# Fitting a Minibinder Around a Tyrosine Loop

A tyrosine sits on a loop of our target, an asymmetrical bis(5'-nucleosyl)-tetraphosphatase from the Bacteroidota/Chlorobiota group, offering a ring to lean on and a hydroxyl for hydrogen bonding. The site also takes in the start of the target's chain and a stretch rich in aromatics and lysines. Our binder is a helical protein of 91 residues. Every structure and binding change here is a computer prediction, not an experimental observation.

The target sequence: MVLEDRSYGFVIFRINEGEIEFLLIKHKKGHWSFPKGHKNYGESEIEAATRELEEETGLKNIDIKDESISFEEKYNYHFKQKPIKKTVKYYLGQANTREIVRPDNYEVMEYTWCDFDKAKELITFDNTIEVLEDSNKIIKSLIQ

The starting binder: SEAEEQKEKNEEEKDDLTHMPSILIASFAANPDPDGEAEFIALIPEFKFYLAKLAQAIDDGDNDLVAMYIAIANSILEQMEAIVEEAMKKQ

Folding the sequences together gives this model.
Amino acid sequence: MVLEDRSYGFVIFRINEGEIEFLLIKHKKGHWSFPKGHKNYGESEIEAATRELEEETGLKNIDIKDESISFEEKYNYHFKQKPIKKTVKYYLGQANTREIVRPDNYEVMEYTWCDFDKAKELITFDNTIEVLEDSNKIIKSLIQ
Amino acid sequence: SEAEEQKEKNEEEKDDLTHMPSILIASFAANPDPDGEAEFIALIPEFKFYLAKLAQAIDDGDNDLVAMYIAIANSILEQMEAIVEEAMKKQ
Repeated sequence: MVLEDRSYGFVIFRINEGEIEFLLIKHKKGHWSFPKGHKNYGESEIEAATRELEEETGLKNIDIKDESISFEEKYNYHFKQKPIKKTVKYYLGQANTREIVRPDNYEVMEYTWCDFDKAKELITFDNTIEVLEDSNKIIKSLIQ
Repeated sequence: SEAEEQKEKNEEEKDDLTHMPSILIASFAANPDPDGEAEFIALIPEFKFYLAKLAQAIDDGDNDLVAMYIAIANSILEQMEAIVEEAMKKQ
């Protein structure tokens, strides 16, 4: 029996002096990625992503781009010797340069705003790099 | 120290227990079964109650209560797993 695990999050970007910057967070386990987390029972997917963003980063009033725009990563892992199939769905949101990130200092230890090249260097996992690449293409088409 | 080491082990087990219901919720949602739904949903707040008890027992340093609450939490997870397993067989 292969169990399923699902998380919901955001690719958050801003335009800073004409440059696209991505928000990355460093988890307490040491890896860099986008903010994400699990859905509570009875939440919609976008509600879960929005709540997790605020809990992890303090960001509230972001401009959520078309909810049909999303990016997924999928991978397998084991937990308590059980095989798990994980799917993470990311929505796209835009922050302005005045938004202040406030890491929760429990799950999220650090944050950075960085351009595409730096984000690609920092992101730990290849499947998350694919999300960065796909979202960057969409962001560029949106700001043209 | 030995007491600090035991507390770290207990916190680690609590963290693992906190993660498991999210997995089971996602698996049940992917394999809906109306026959098991009410029972599955009722187990969620029951599990959360005993996780809170576990957290308090760890803070109190009461290792007998910690062991008891870990056992209760695992028993609830086994019930949730059984419901998911039955739902998956019906697919």

All edits are to the binder. Each mutant is built on the running best, initially the starting design, and compared with it.

## The first helix and the target's strands

Is predicted binding better after changing asparagine 10 to aspartate and histidine 19 to glutamate? Asn10 has no steady contact, while His19 hydrogen-bonds to the target's Tyr77 and rests against Phe79. Not better, but about the same, so neither edit is kept. Glu19 holds on to Phe79, loses the hydrogen bond and sits near the target's like-charged Glu107. New hydrogen bonds elsewhere, including one from binder Glu37 to target Tyr41, may compensate.

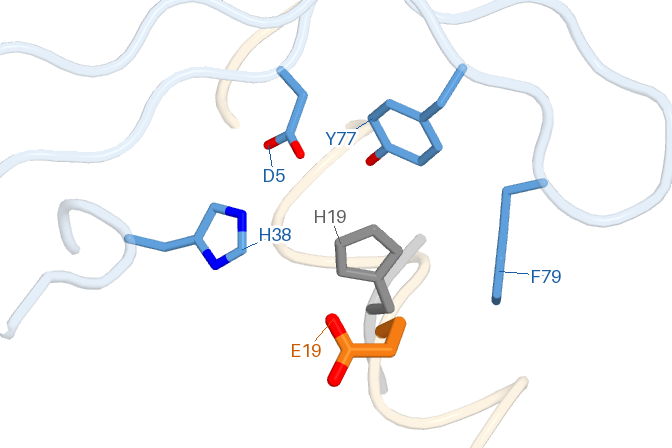
Histidine 19 to glutamate beside target Tyr77 and Phe79, with the old side chain gray, the new one orange and target residues blue. Only one of the repeated predictions is pictured each time, with dashes for its possible hydrogen bonds; the text counts only contacts that most of the models share.

Does a mutant with serine 27 to tyrosine and glutamate 81 to glutamine bind more tightly in the model? Ser27 hydrogen-bonds to the backbone of the target's Glu4, and Glu81 forms a salt bridge with its Lys82. No, far less tightly. The model cannot place this binder reliably. A ring may not fit so close to the backbone, and glutamine lacks the bridging charge, so either could be responsible.

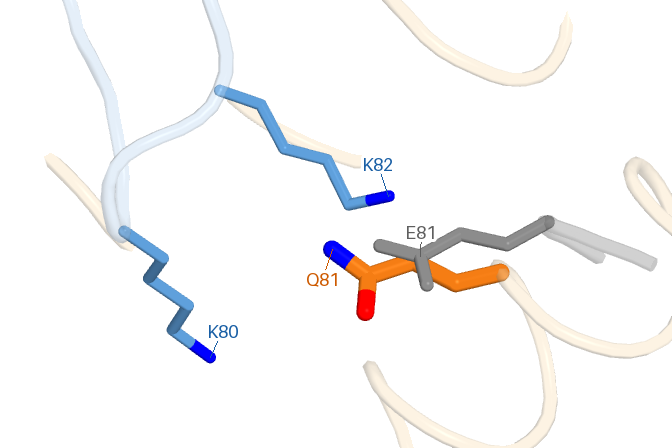
Glutamate 81 to glutamine, with target Lys80 and Lys82.

Stronger or weaker: which describes predicted binding with isoleucine 23 to tyrosine? Ile23 nestles among the target's Leu3, Asp5 and Ile84. Weaker, and the binder's position becomes uncertain. A long, rigid ring probably overfills a space that suits a compact hydrocarbon.

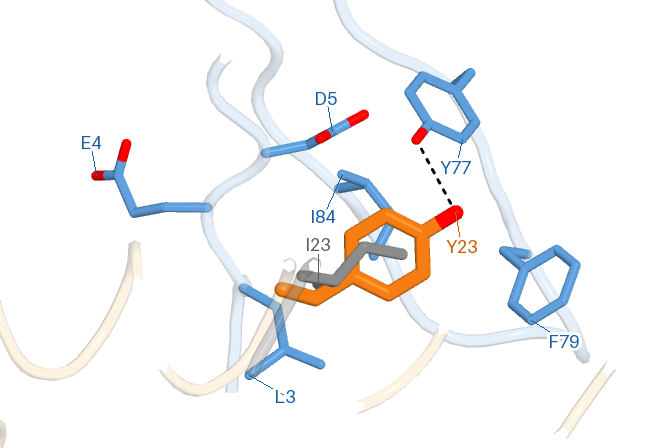
Isoleucine 23 to tyrosine among target Leu3, Asp5 and Ile84.

Do serine 27 to valine and glutamate 85 to phenylalanine weaken predicted binding? Ser27 bonds to the target's Glu4 backbone, and Glu85 lies against its Met1. Yes, by a lot, and no dependable arrangement emerges. Valine has no hydroxyl to make serine's bond, though the new ring at 85 may share the blame.

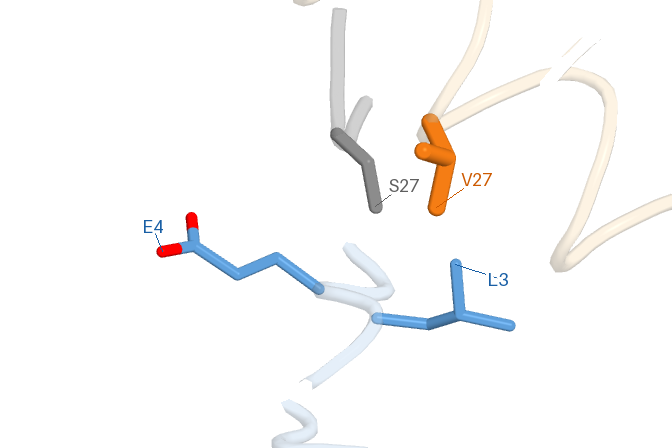
Serine 27 to valine, with target Leu3 and Glu4.

## Around the target's His38, Phe79 and Leu3

Is computed binding better after serine 22 to asparagine? Ser22 touches the target's His38 without hydrogen-bonding to it. Much better, yes, and this becomes the running best. Asn22 keeps the contact and adds a hydrogen bond, probably because its amide reaches farther than serine's hydroxyl. The binder's Ile23 also picks up the target's Phe79, while Met20 lets go of Lys82.

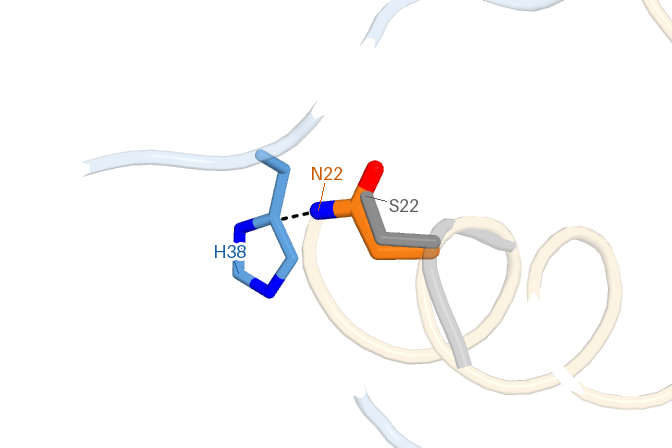
Serine 22 to asparagine beside target His38.

Does pairing histidine 19 to glutamate with serine 27 to threonine tighten predicted binding? The old residues hydrogen-bond to the target's Tyr77 and Glu4 backbone, respectively. No, it loosens, and the pair is dropped. Thr27 preserves its bond and touches Leu3, but Glu19 again loses Tyr77, and binder Asp16 loses its salt bridge to Lys80. Since Glu19 was tolerated in another pairing, it cannot simply take the blame.

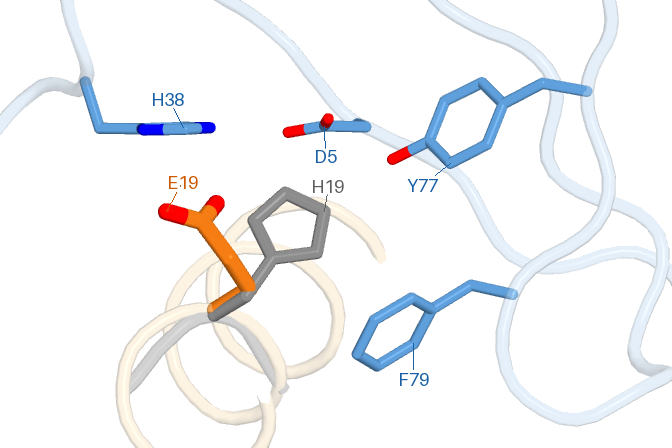
Histidine 19 to glutamate, with target His38, Tyr77 and Phe79.

With leucine 24 to isoleucine and glutamate 85 to glutamine, is modelled binding stronger or weaker? Leu24 has no steady contact in the running best, and Glu85 touches the target's Met1. Weaker. Ile24 still makes no lasting contact and Gln85 still meets Met1, so the contacts leave this loss unexplained.

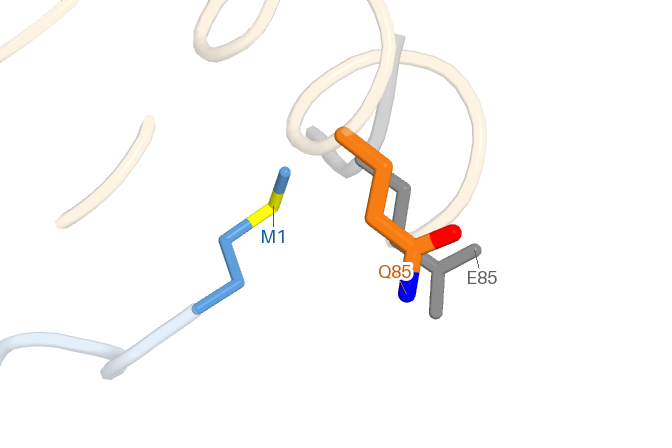
Glutamate 85 to glutamine beside target Met1.

Does isoleucine 23 to arginine make a weaker binder in the model? Ile23 now touches the target's Leu3, Asp5, Phe79 and Ile84. Yes, far weaker, with no trustworthy placement. Asp5 might look like a partner for arginine, but the other neighbours are hydrophobic. As with tyrosine, a larger, more polar side chain seems a poor fit.

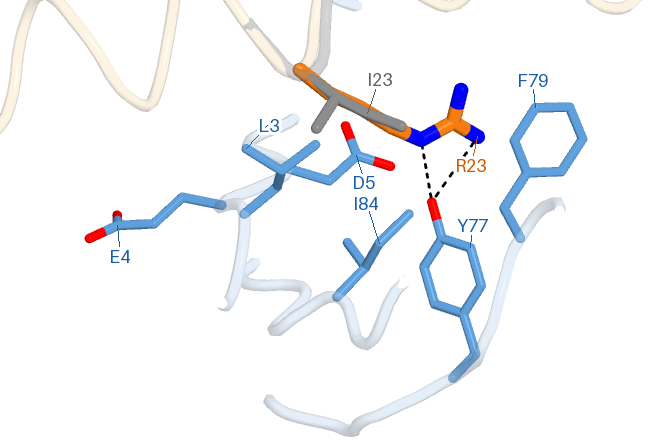
Isoleucine 23 to arginine among target Leu3, Asp5, Phe79 and Ile84.

Is predicted binding better after isoleucine 23 to tyrosine together with methionine 88 to phenylalanine? Ile23 occupies that same hydrophobic patch, and Met88 rests on the target's Met1. No, it is much worse, and the model again fails to settle on a complex. Tyr23 already hurt the starting design by itself, so it is the likelier culprit; Phe88's share is unknown.

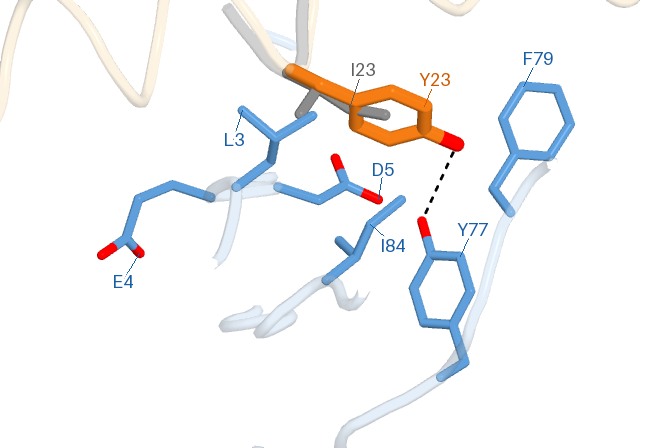
Isoleucine 23 to tyrosine, with target Leu3, Phe79 and Ile84.

## Between the target's Arg6 and its tyrosine loop

Does the alanine 30 to glutamine mutant bind more tightly in the prediction? Ala30 only grazes the target's Glu4. No, about as tightly, and the running best stays. Gln30 reaches across Glu4 and Arg6 but hydrogen-bonds to neither, so the added contact may be worth little.

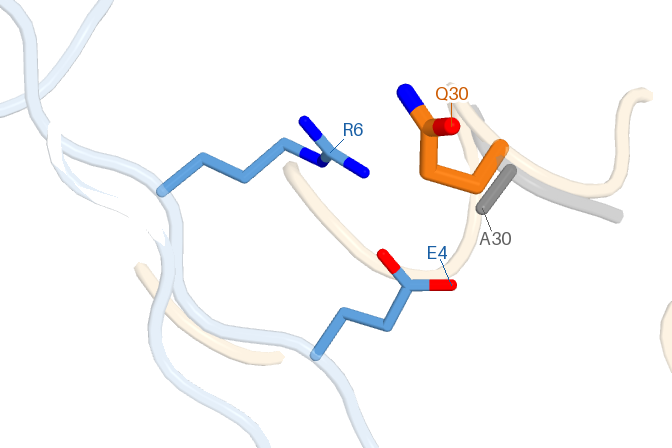
Alanine 30 to glutamine beside target Glu4 and Arg6.

Which word fits predicted binding after alanine 29 to glutamate and proline 45 to alanine, stronger or weaker? Neither old residue has a steady hold on the target. Stronger, and both edits are carried forward. Glu29 forms a salt bridge with the target's Lys39, lies against Tyr41 and hydrogen-bonds to the Gly42 backbone. The binder's Phe28 and Glu37 also engage Tyr41. Ala45 makes no steady contact, but removing a proline may settle the second helix, so the credit cannot be divided.

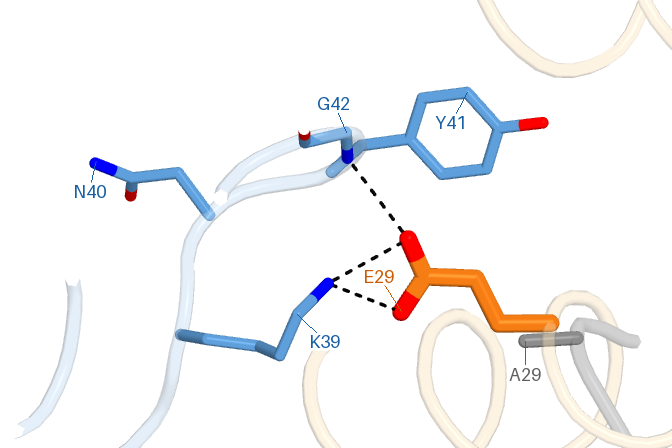
Alanine 29 to glutamate, with target Lys39, Tyr41 and Gly42.

Do glutamate 29 to phenylalanine and glutamate 85 to tyrosine weaken computed binding? Glu29 holds the target's Lys39, Tyr41 and Gly42, while Glu85 touches Met1. Yes, greatly. Phe29 keeps only Tyr41, which loses its contacts with binder Ile25 and Phe28 and its hydrogen bond with Glu37. Tyr85 reaches Leu3 as well as Met1. The loosened grip on the loop is a plausible cause, though neither edit is isolated.

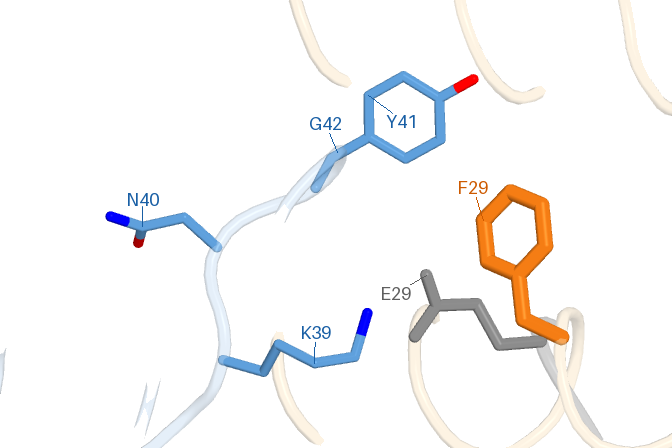
Glutamate 29 to phenylalanine at the target loop from Lys39 to Gly42.

Is modelled binding better after proline 21 to phenylalanine and alanine 30 to glutamine? Pro21 has no steady contact, and Ala30 just brushes the target's Glu4 and Arg6. Better, yes, giving a new running best. Gln30 settles against both residues and binder Leu24 regains Leu3, although Asn22 loses its hydrogen bond. Phe21 makes no steady contact. Because Gln30 alone was neutral in an earlier background, relieving the first helix of a proline may be what helps.

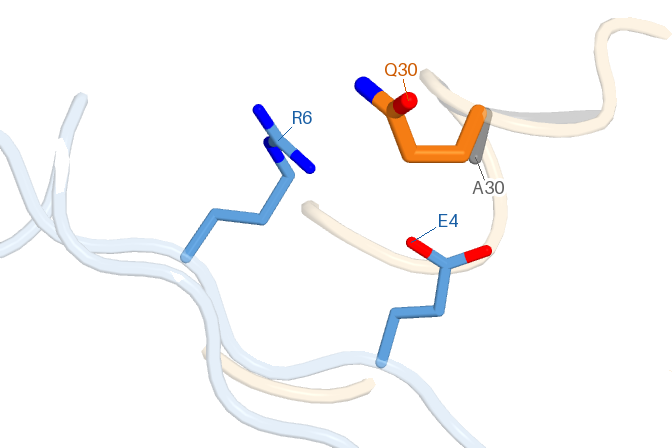
Alanine 30 to glutamine, with target Glu4 and Arg6.

## The lysines, Tyr41 and the target's N-terminal end

Does a mutant with aspartate 16 to asparagine and methionine 20 to phenylalanine have tighter predicted binding? Both old residues touch the target's Phe79; Asp16 also forms a salt bridge with Lys80, and Met20 meets Lys82. No, it is about as tight, and is set aside. Asn16 gives up Lys80, while Phe20 adds Leu3. The changes may cancel, or each may matter little.

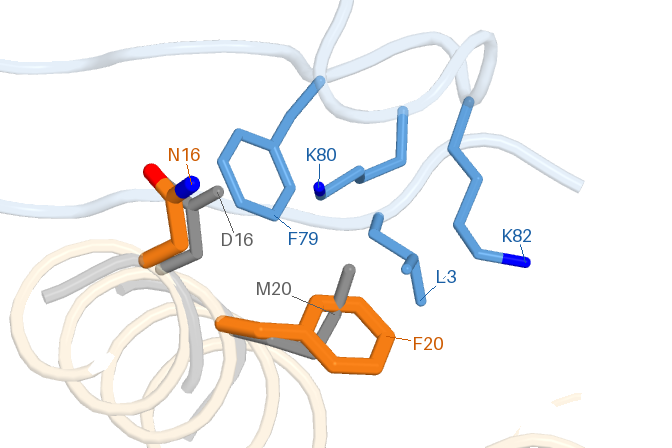
Methionine 20 to phenylalanine and aspartate 16 to asparagine, with target Leu3, Phe79, Lys80 and Lys82.

Should we expect stronger or weaker binding from glutamate 37 to alanine and isoleucine 44 to glutamate? Glu37 hydrogen-bonds to the target's Tyr41, and Ile44 presses against it. The prediction is much weaker. Ala37 loses contact and Glu44 hardly reaches the tyrosine. Stripping away a polar partner and hydrophobic cover together probably leaves Tyr41 poorly held.

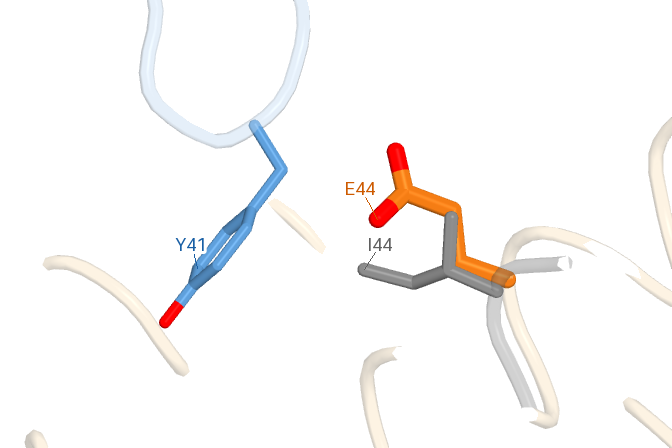
Isoleucine 44 to glutamate beside target Tyr41.

Does glutamate 85 to proline weaken predicted binding? Glu85 lies along the target's Met1. Yes, it does. Pro85 loses that contact, while binder Leu24 slips off Leu3 and Phe40 off Tyr41. Proline may distort the third helix, although that would not explain why the other mutants edited here also fared worse.

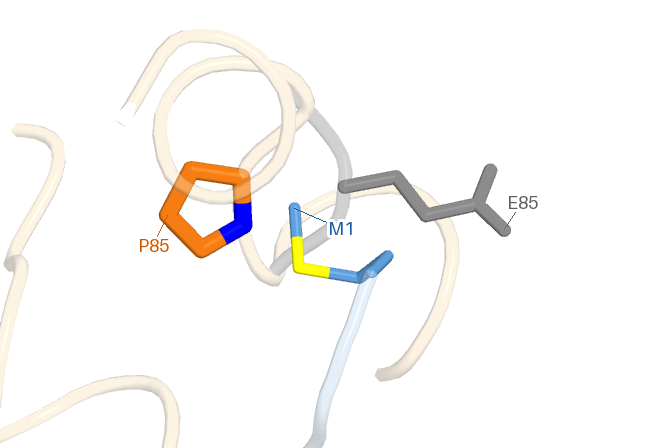
Glutamate 85 to proline near target Met1.

Is computed binding better after asparagine 22 to serine and glutamine 30 to valine? Asn22 touches the target's His38, and Gln30 its Glu4 and Arg6. Not better, but essentially unchanged, so the running best stands. The replacements keep the same partners. Asn22 has already lost its hydrogen bond in this background, which may be why reversing a once valuable edit shows no clear cost.

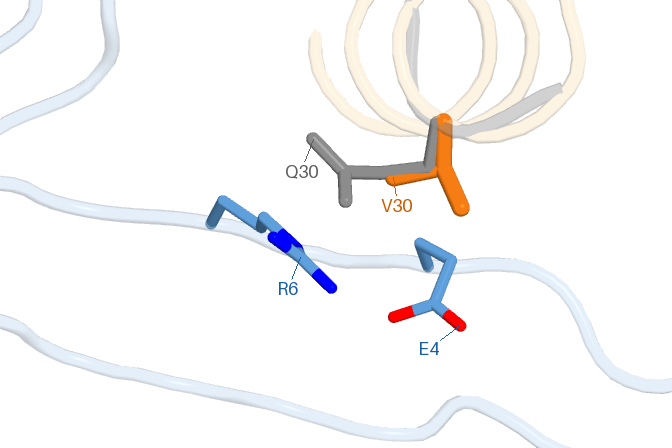
Glutamine 30 to valine beside target Glu4 and Arg6.

Do aspartate 16 to asparagine and glutamate 29 to aspartate tighten binding in the model? Asp16 forms a salt bridge with the target's Lys80, and Glu29 engages Lys39, Tyr41 and Gly42. No, it stays about level, and neither is kept. Asn16 touches Phe79 and Lys80 without the bridge. The shorter Asp29 retains only its salt bridge to Lys39, suggesting that charge matters more than reach here.

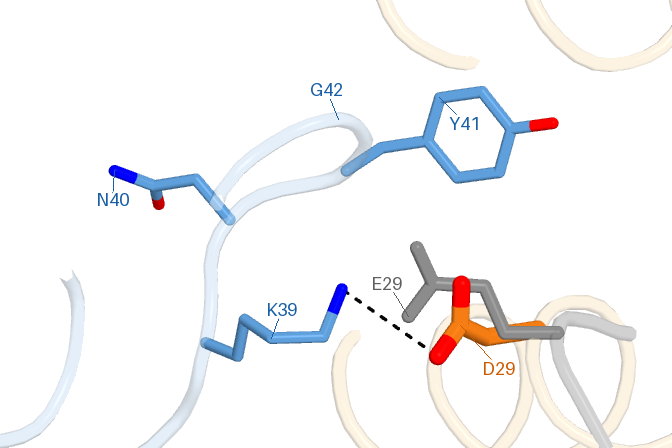
Glutamate 29 to aspartate, with target Lys39, Tyr41 and Gly42.

## What this target wants

The best design overall carries proline 21 to phenylalanine, serine 22 to asparagine, alanine 29 to glutamate, alanine 30 to glutamine and proline 45 to alanine. Its interface is modelled with confidence, and it is predicted to bind far better than the starting design.

Its sequence: SEAEEQKEKNEEEKDDLTHMFNILIASFEQNPDPDGEAEFIALIAEFKFYLAKLAQAIDDGDNDLVAMYIAIANSILEQMEAIVEEAMKKQ

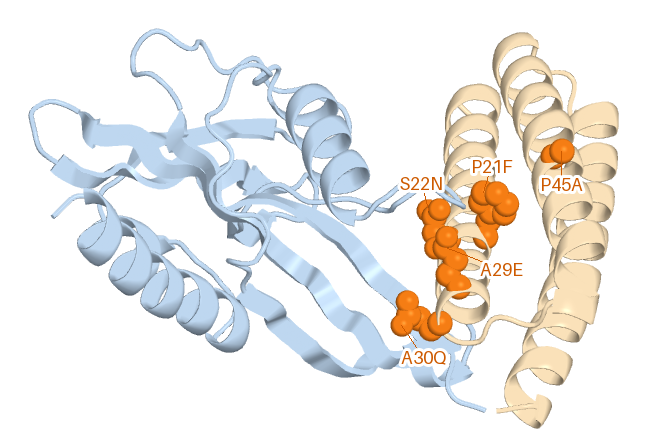
The final complex, with the target pale blue, the binder pale orange and side chains that differ from the start as orange spheres.

The predictions favor surrounding the target's Tyr41 with hydrophobic side chains, here binder Ile25, Phe28, Phe40, Ile41 and Ile44, plus a hydrogen-bond partner such as Glu37. Beside them, binder position 29 appears to want an acid facing the target's Lys39.

Along the target's strands, they favor a compact hydrophobic residue at binder position 23 and a small hydroxyl at 27 for the Glu4 backbone. Asparagine at 22 helps against His38, though not in every background. Positions 16, 20 and 30 look more forgiving. Binder His19, Glu81, Glu85 and Met88 are sensible to keep, since no mutant changing them improved, although most of that evidence comes from paired edits.

The predictions argue against tyrosine or arginine at 23 and proline at 85, and more tentatively against rings at 27, 29 or 85 and against uncovering Tyr41. Both mutants that removed a helical proline improved, so the predictions may also favor regular helices behind the contacting side chains.